Scientist: The target is a WXG100 family type VII secretion target from Pseudoalteromonas: MSNNNIDFAYAVIHNIDNATEQFKDNSEALMAKFELTEDAKVKLREIGDAWSDGRTVAVEKGWAEFAEQFIGPELAASMRW

The starting nanobody is: QVQLVESGGGLVQAGGSLRLSCAASGYNPDVFFMGWFRQAPGKEREGVAAMMRLLGGSLYADSVKGRFTISRDKGKNTVYLQMDSLKPEDTATYYCAALEYRGGRLIPSQWGQGTQVTVSS

Predicted structure:
């Protein structure tokens, strides 16, 4: 099973198929391409909004929270962390 | 291929602090996380903390949450592990690792040689 939260973060970090700009422009449209929970989407919307607004400190904090809350559990479930 | 060199280990009394460093040299764009694992004699290597290389996201093992902090130097490919409130059970060889993203998984692909941390009571 793929790690949809990790897949999302990877795509946005590396701008896969222009994902960084798509996320900043319309976070819902990009998120619909992934299997994300509603809690994950709420956090990602907050990050997308902060990023679109140029609030870089909030973006950095948001990604740290997303990693801890949503990537960590997927990593633990998919490999012996 | 990335090469990793750990430093900062040592002997410290329980309740003390240490700061580990991991300098990465070379380049591999597929490295997504850098992190720390540890292994005590007779035990399996276990994950301690990891951080997304570019975005700053961090992960911690439950046993170190609130006591250890992973951080990075922007632009230097160096990650740090600040270890506070150390306990004897934290005694181990600490290894830096590069985690590559492959097929929706994070896979340790490169290891450092390790640095010893010993916490005395």
């Amino acid at each position: 099973m793929s790690n949809n939260n990790i897949d999302f973060a990877y795509a946005v970090i590396h701008n896969i198929d222009n994902a960084t700009e798509q996320f900043k422009d319309n976070s819902e449209a990009l998120m619909a391409k992934f299997e994300l929970t509603e809690d994950a989407k709420v956090k990602l919307r907050e990050i997308g909004d902060a990023w679109s607004d140029g609030r870089t400190v909030a973006v950095e904090k948001g990604w740290a929270e997303f990693a801890e809350q949503f990537i960590g559990p997927e990593l633990a479930a998919s490999m012996r962390w | 291929q990335v090469q990793l060199v750990e430093s900062g280990g040592g002997l410290v009394q329980a309740g003390g602090s240490l700061r580990l460093s991991c300098a990465a040299s070379g380049y591999n764009p597929d490295v997504f996380f850098m992190g720390w694992f540890r292994q005590a004699p007779g035990k399996e290597r276990e994950g301690v903390a990891a951080m997304m290389r570019l975005l700053g996201g961090s992960l911690y093992a439950d046993s170190v949450k609130g006591r250890f902090t992973i951080s990075r130097d922007k632009g230097k490919n160096t990650v740090y592990l600040q270890m506070d409130s150390l306990k004897p059970e934290d005694t181990a060889t600490y290894y830096c690792a590069a985690l590559e993203y492959r097929g929706g998984r994070l896979i340790p692909s490169q290891w450092g040689q390790g640095t010893q941390v010993t916490v005395s009571s």

Colleague: Every structure and binding outcome we discuss is a computed prediction, not a measurement.

Scientist: What happens in the first round, with F32L in the binder's CDR1?

Colleague: It is predicted to boost binding greatly and becomes the template, the design we build on. F32 lies against target A9, Y10 and I13, while leucine keeps only Y10. Elsewhere, binder G47 gains hydrogen bonds to target M79 and W81, though some other contacts lapse. The smaller side chain may let the nanobody settle differently.

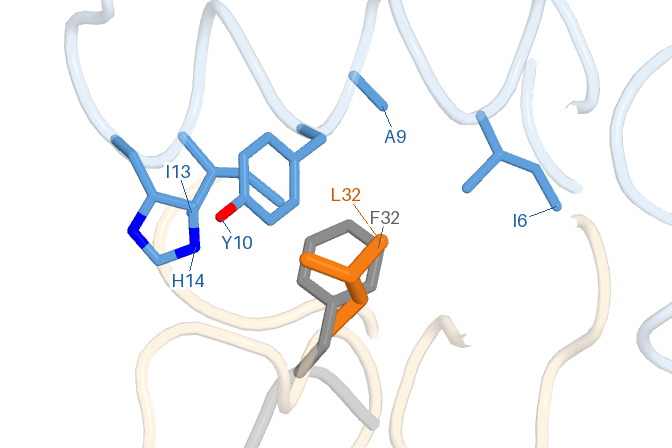
F32L near target A9, Y10 and I13, with the old side chain gray, the new one orange and target residues blue. Only one of the repeated predictions is pictured each time, with dashes for its possible hydrogen bonds; the discussion ignores those that don't recur across predictions.

Scientist: And D30N/M52F, in CDR1 and CDR2?

Colleague: The pair is predicted to be advantageous and joins the template. Binder position 30 hydrogen-bonds to target Y10 either way. M52 touches target I13 and W63, whereas F52 meets A9, W63 and A67. A ring plausibly suits that hydrophobic patch, but neither mutation is tested alone.

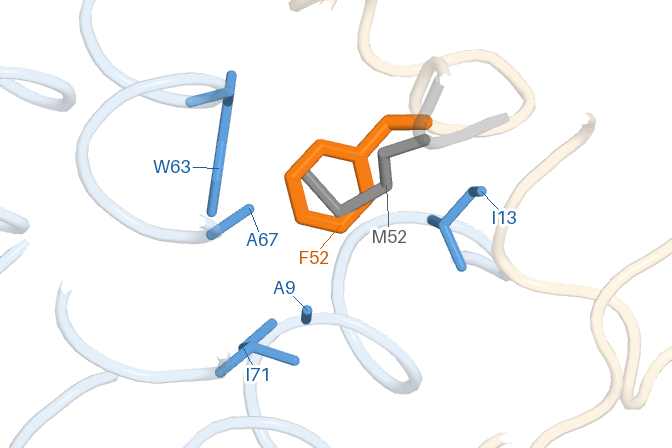
M52F near target A9, I13, W63 and A67.

Scientist: What about Y101D in CDR3?

Colleague: It is predicted to diminish binding sharply, so the template stays. The tyrosine rests on target N3, I6, D7 and Y10, hydrogen-bonding to D7 and the N3 backbone. The variant has no reliable placement. Aspartate probably sacrifices that packing and repels target D7.

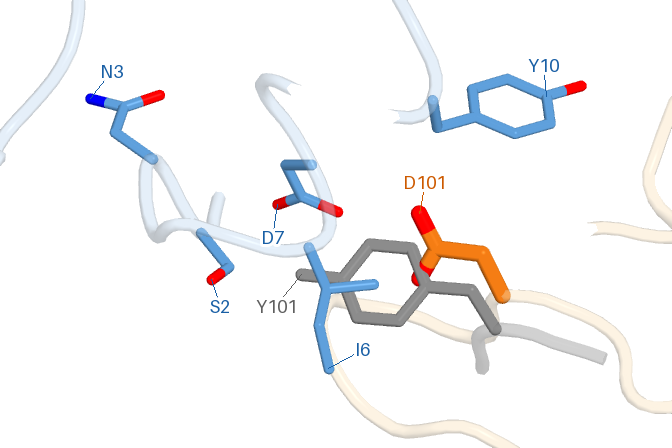
Y101D beside target N3, I6, D7 and Y10.

Scientist: How does G56P in CDR2 fare?

Colleague: It is predicted to be very damaging to this template and is dropped. Glycine grazes target E60 and W63, and proline presses against both, but binder F37 loses target S78 and binder L59 loses target A64. Other contacts form, so the cause is unclear.

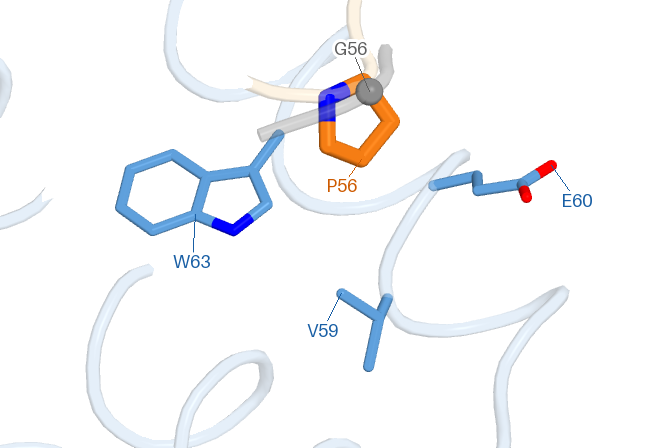
G56P beside target V59, E60 and W63.

Scientist: And R53H/G57D/L59W, all in CDR2?

Colleague: These are predicted to diminish binding severely, with no dependable pose, and the template stands. R53 and G57 only skim the target, but L59 nestles among target A64, A67, E68, L75 and W81. Tryptophan might crowd that space, or the aspartate might repel target E60.

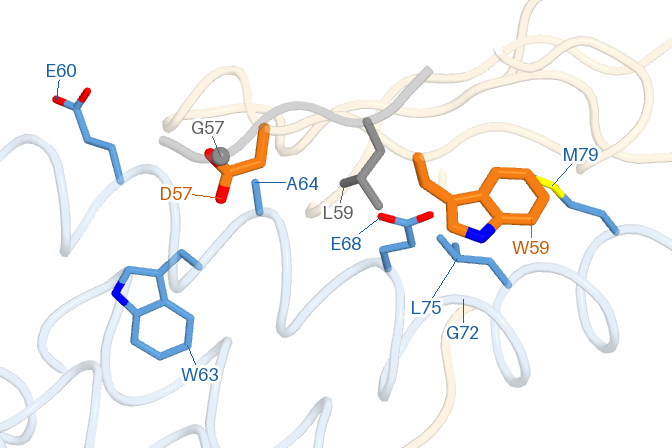
G57D/L59W near target E60, A64, E68 and L75.

Scientist: What of G57L/G104L, in CDR2 and CDR3?

Colleague: That pair is predicted to be highly damaging and is discarded. G57 brushes target E60, W63 and A64, and G104 shares a backbone hydrogen bond with target M1. With leucines, no convincing complex emerges. Either loop may need glycine's smallness or flexibility.

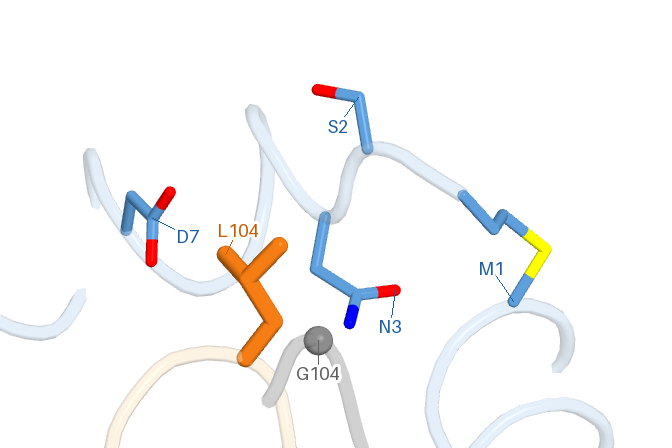
G104L near target M1, S2, N3 and D7.

Scientist: How about Y101R/G103Q/G104N in CDR3?

Colleague: They are predicted to diminish binding greatly, leaving the template unchanged. R101 forms a salt bridge with target D7 and retains Y10, but loses N3 and I6. Q103 hardly engages, and N104 lacks the backbone bond to target M1. Charge pairing apparently cannot offset the combined changes.

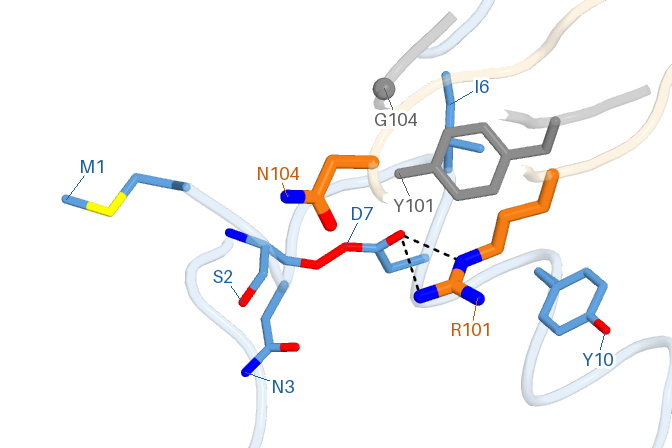
Y101R/G104N near target M1, N3, I6, D7 and Y10.

Scientist: What does the CDR1 reversion L32F do?

Colleague: It is predicted to be very damaging here, so leucine stays. Phenylalanine adds target I6 to the Y10 contact, but binder F52 loses target W63 and binder L55 loses target W51. The larger ring may shift how CDR2 sits.

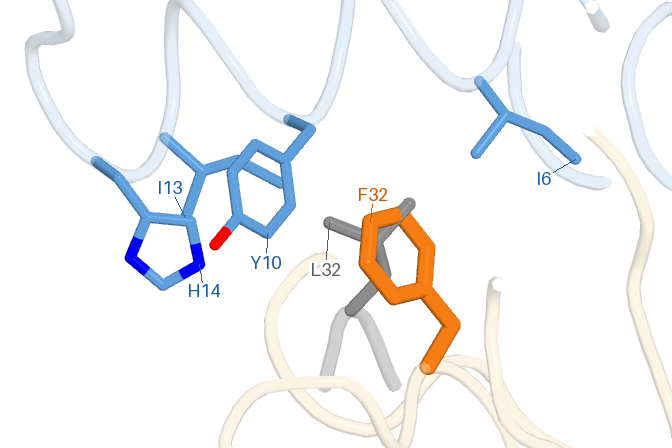
L32F beside target I6, Y10, I13 and H14.

Scientist: And L32N/F33L/R105Y, across CDR1 and CDR3?

Colleague: This set is predicted to diminish binding steeply, lacks a trustworthy pose and is not kept. In the template, L32 touches target Y10, F33 covers target A67 and L75, and R105 just reaches target E74. Weaker hydrophobic packing by CDR1 is one possible cause.

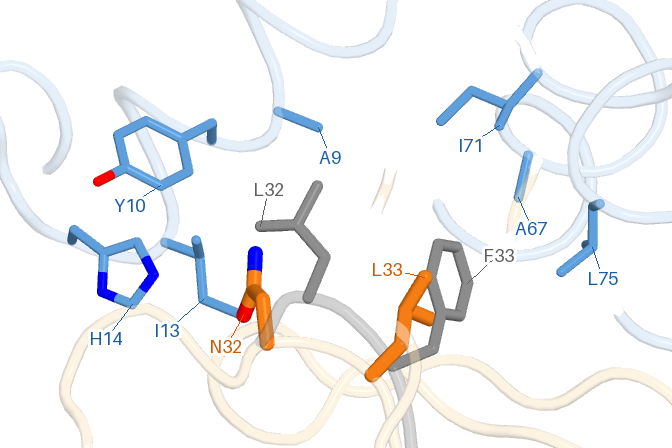
L32N/F33L, overlaid on the template's pose, near target Y10, A67 and L75.

Scientist: What follows from A50R in CDR2?

Colleague: It is predicted to be severely damaging, so alanine remains. Its methyl group sits against target M79, and the arginine variant cannot be placed with confidence. A long, charged side chain probably fits poorly at this nonpolar spot.

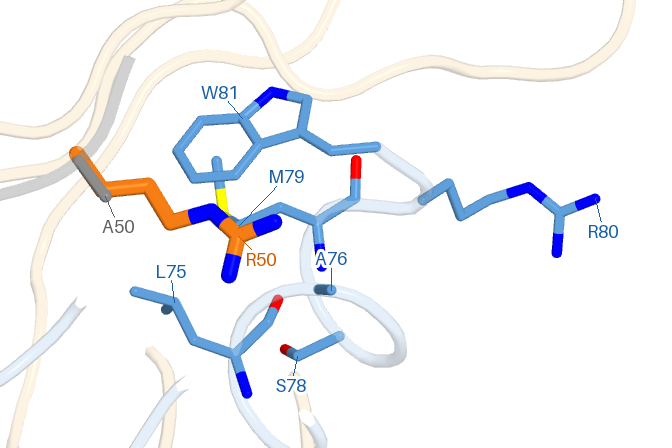
A50R, overlaid on the template's pose, near target L75, M79 and R80.

Scientist: And G103W/L106S in CDR3?

Colleague: The pair is predicted to diminish binding, though less drastically, and is set aside. Binder position 103 only grazes target M1 either way. L106 lies against target I6, E74 and L75, while serine offers just a backbone hydrogen bond to S78. The lost packing may be the cost.

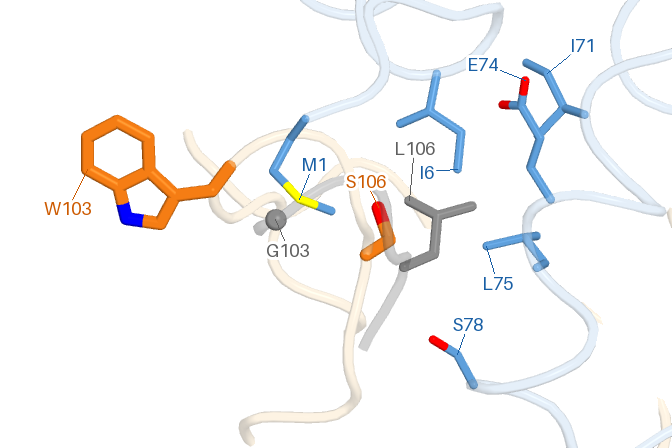
G103W/L106S near target M1, I6, E74, L75 and S78.

Scientist: How does L55F/P108V, in CDR2 and CDR3, turn out?

Colleague: It is predicted to be highly damaging, and the template holds. L55 touches target V12, I13, W51 and W63; phenylalanine trades V12 and W51 for E60. V108 loses proline's faint contact with target S78. Branched leucine may fit better than a flat ring, though either mutation could be responsible.

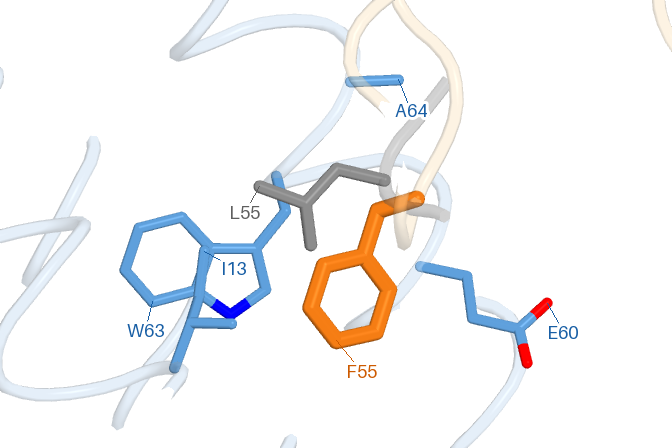
L55F near target I13, E60 and W63, with the old binder overlaid on the new pose.

Scientist: What about P29H/F52M/Y101D, one in each CDR?

Colleague: They are predicted to diminish binding heavily, with no reliable pose, and none is retained. They disturb P29, whose backbone bonds to target H14, and remove the rings facing target W63 and Y10. Y101D could suffice, given its outcome alone.

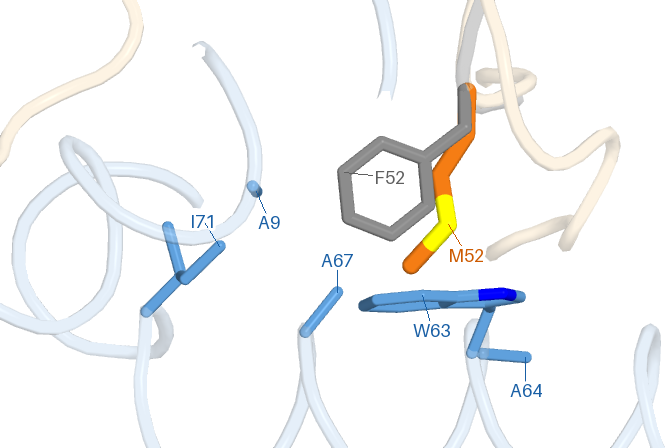
F52M, overlaid on the template's pose, near target A9, W63 and A67.

Scientist: And F52V/G57I in CDR2?

Colleague: This is predicted to be very damaging and is dropped; the complex is left uncertain. Valine probably cannot span target A9, W63 and A67 as phenylalanine does, while isoleucine adds bulk where glycine skims target E60, W63 and A64.

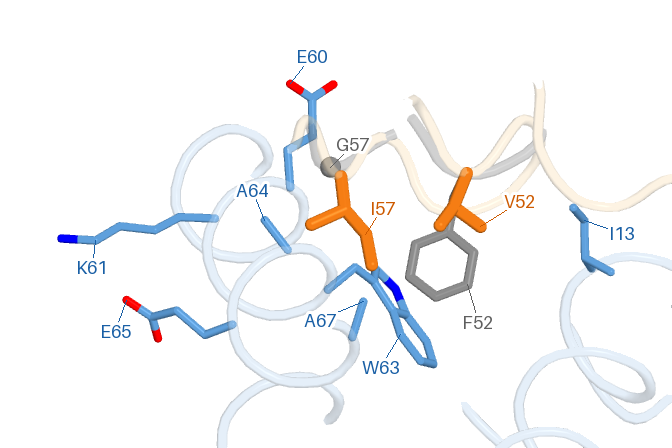
F52V/G57I, overlaid on the template's pose, near target E60, W63, A64 and A67.

Scientist: What comes of N30T/F52S, in CDR1 and CDR2?

Colleague: It is predicted to diminish binding sharply, without a credible pose, so the template persists. Small, polar serine likely leaves the patch around target W63 uncovered, and threonine may not preserve asparagine's hydrogen bond to target Y10.

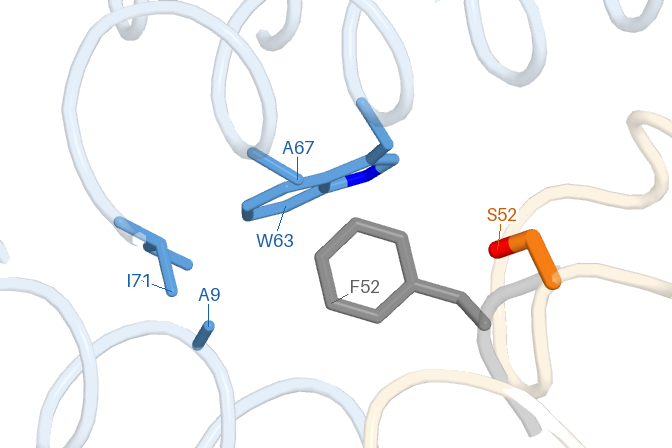
F52S near target A9, W63, A67 and I71.

Scientist: And L32F/G56P/R105K, across the three CDRs?

Colleague: Together they are predicted to boost binding greatly, giving a new template. Where L32 touches only target Y10, F32 also reaches H14 and I71. P56 rests on target E60, and K105, like arginine, grazes target E74. Binder F33, A50 and L54 gain target I71, L75 and H14 respectively, while some other contacts lapse. L32F and G56P are each predicted to be very damaging alone, so the loops may adjust cooperatively. R105K is never isolated, and no single mutation earns the credit.

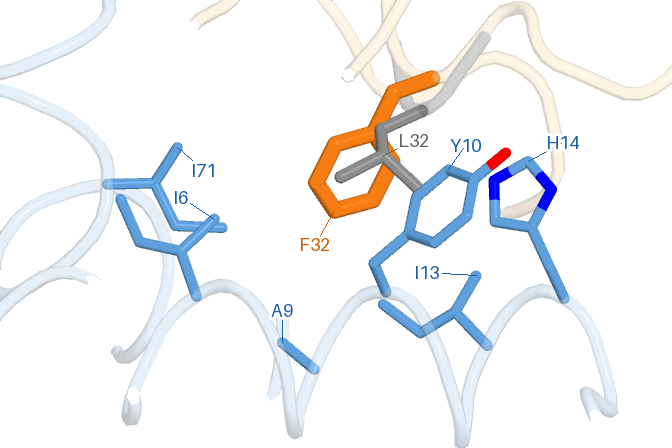
L32F near target Y10, H14 and I71.

Scientist: Which design is best overall?

Colleague: The one carrying D30N/M52F/G56P/R105K, with F32 restored. It has a confidently modelled interface and is predicted to bind far better than the start: QVQLVESGGGLVQAGGSLRLSCAASGYNPNVFFMGWFRQAPGKEREGVAAMFRLLPGSLYADSVKGRFTISRDKGKNTVYLQMDSLKPEDTATYYCAALEYRGGKLIPSQWGQGTQVTVSS

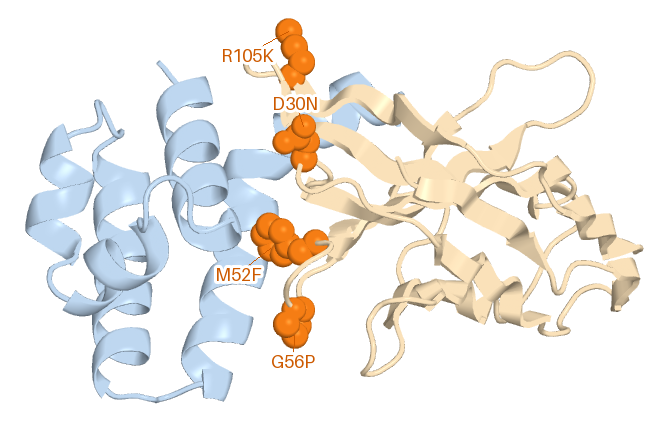
The final complex, with the target pale blue, the binder pale orange and side chains that differ from the start as orange spheres.

Scientist: So what does this target want from a binder?

Colleague: The predictions favor hydrophobic coverage of its helices, edged with polar bonds. Binder Y101 supplies a ring against target I6 and Y10, plus hydrogen bonding to D7. Binder F52 supplies another against target I13, W63, A67 and I71. Binder F32, F33 and leucines 54, 55, 59 and 106 extend that surface. The framework contributes too: G47 bonds to the backbone of target M79, and E44 forms a salt bridge with target R80.

The predictions favor keeping binder position 50 small and avoiding aspartate at 101. Less certainly, since the mutations come in groups, they disfavor shrinking F52, replacing G57 or G104, enlarging L55 or L59, and making L106 polar. At binder positions 32 and 56, the preferred side chain depends on the accompanying mutations, so those choices are best judged in combination.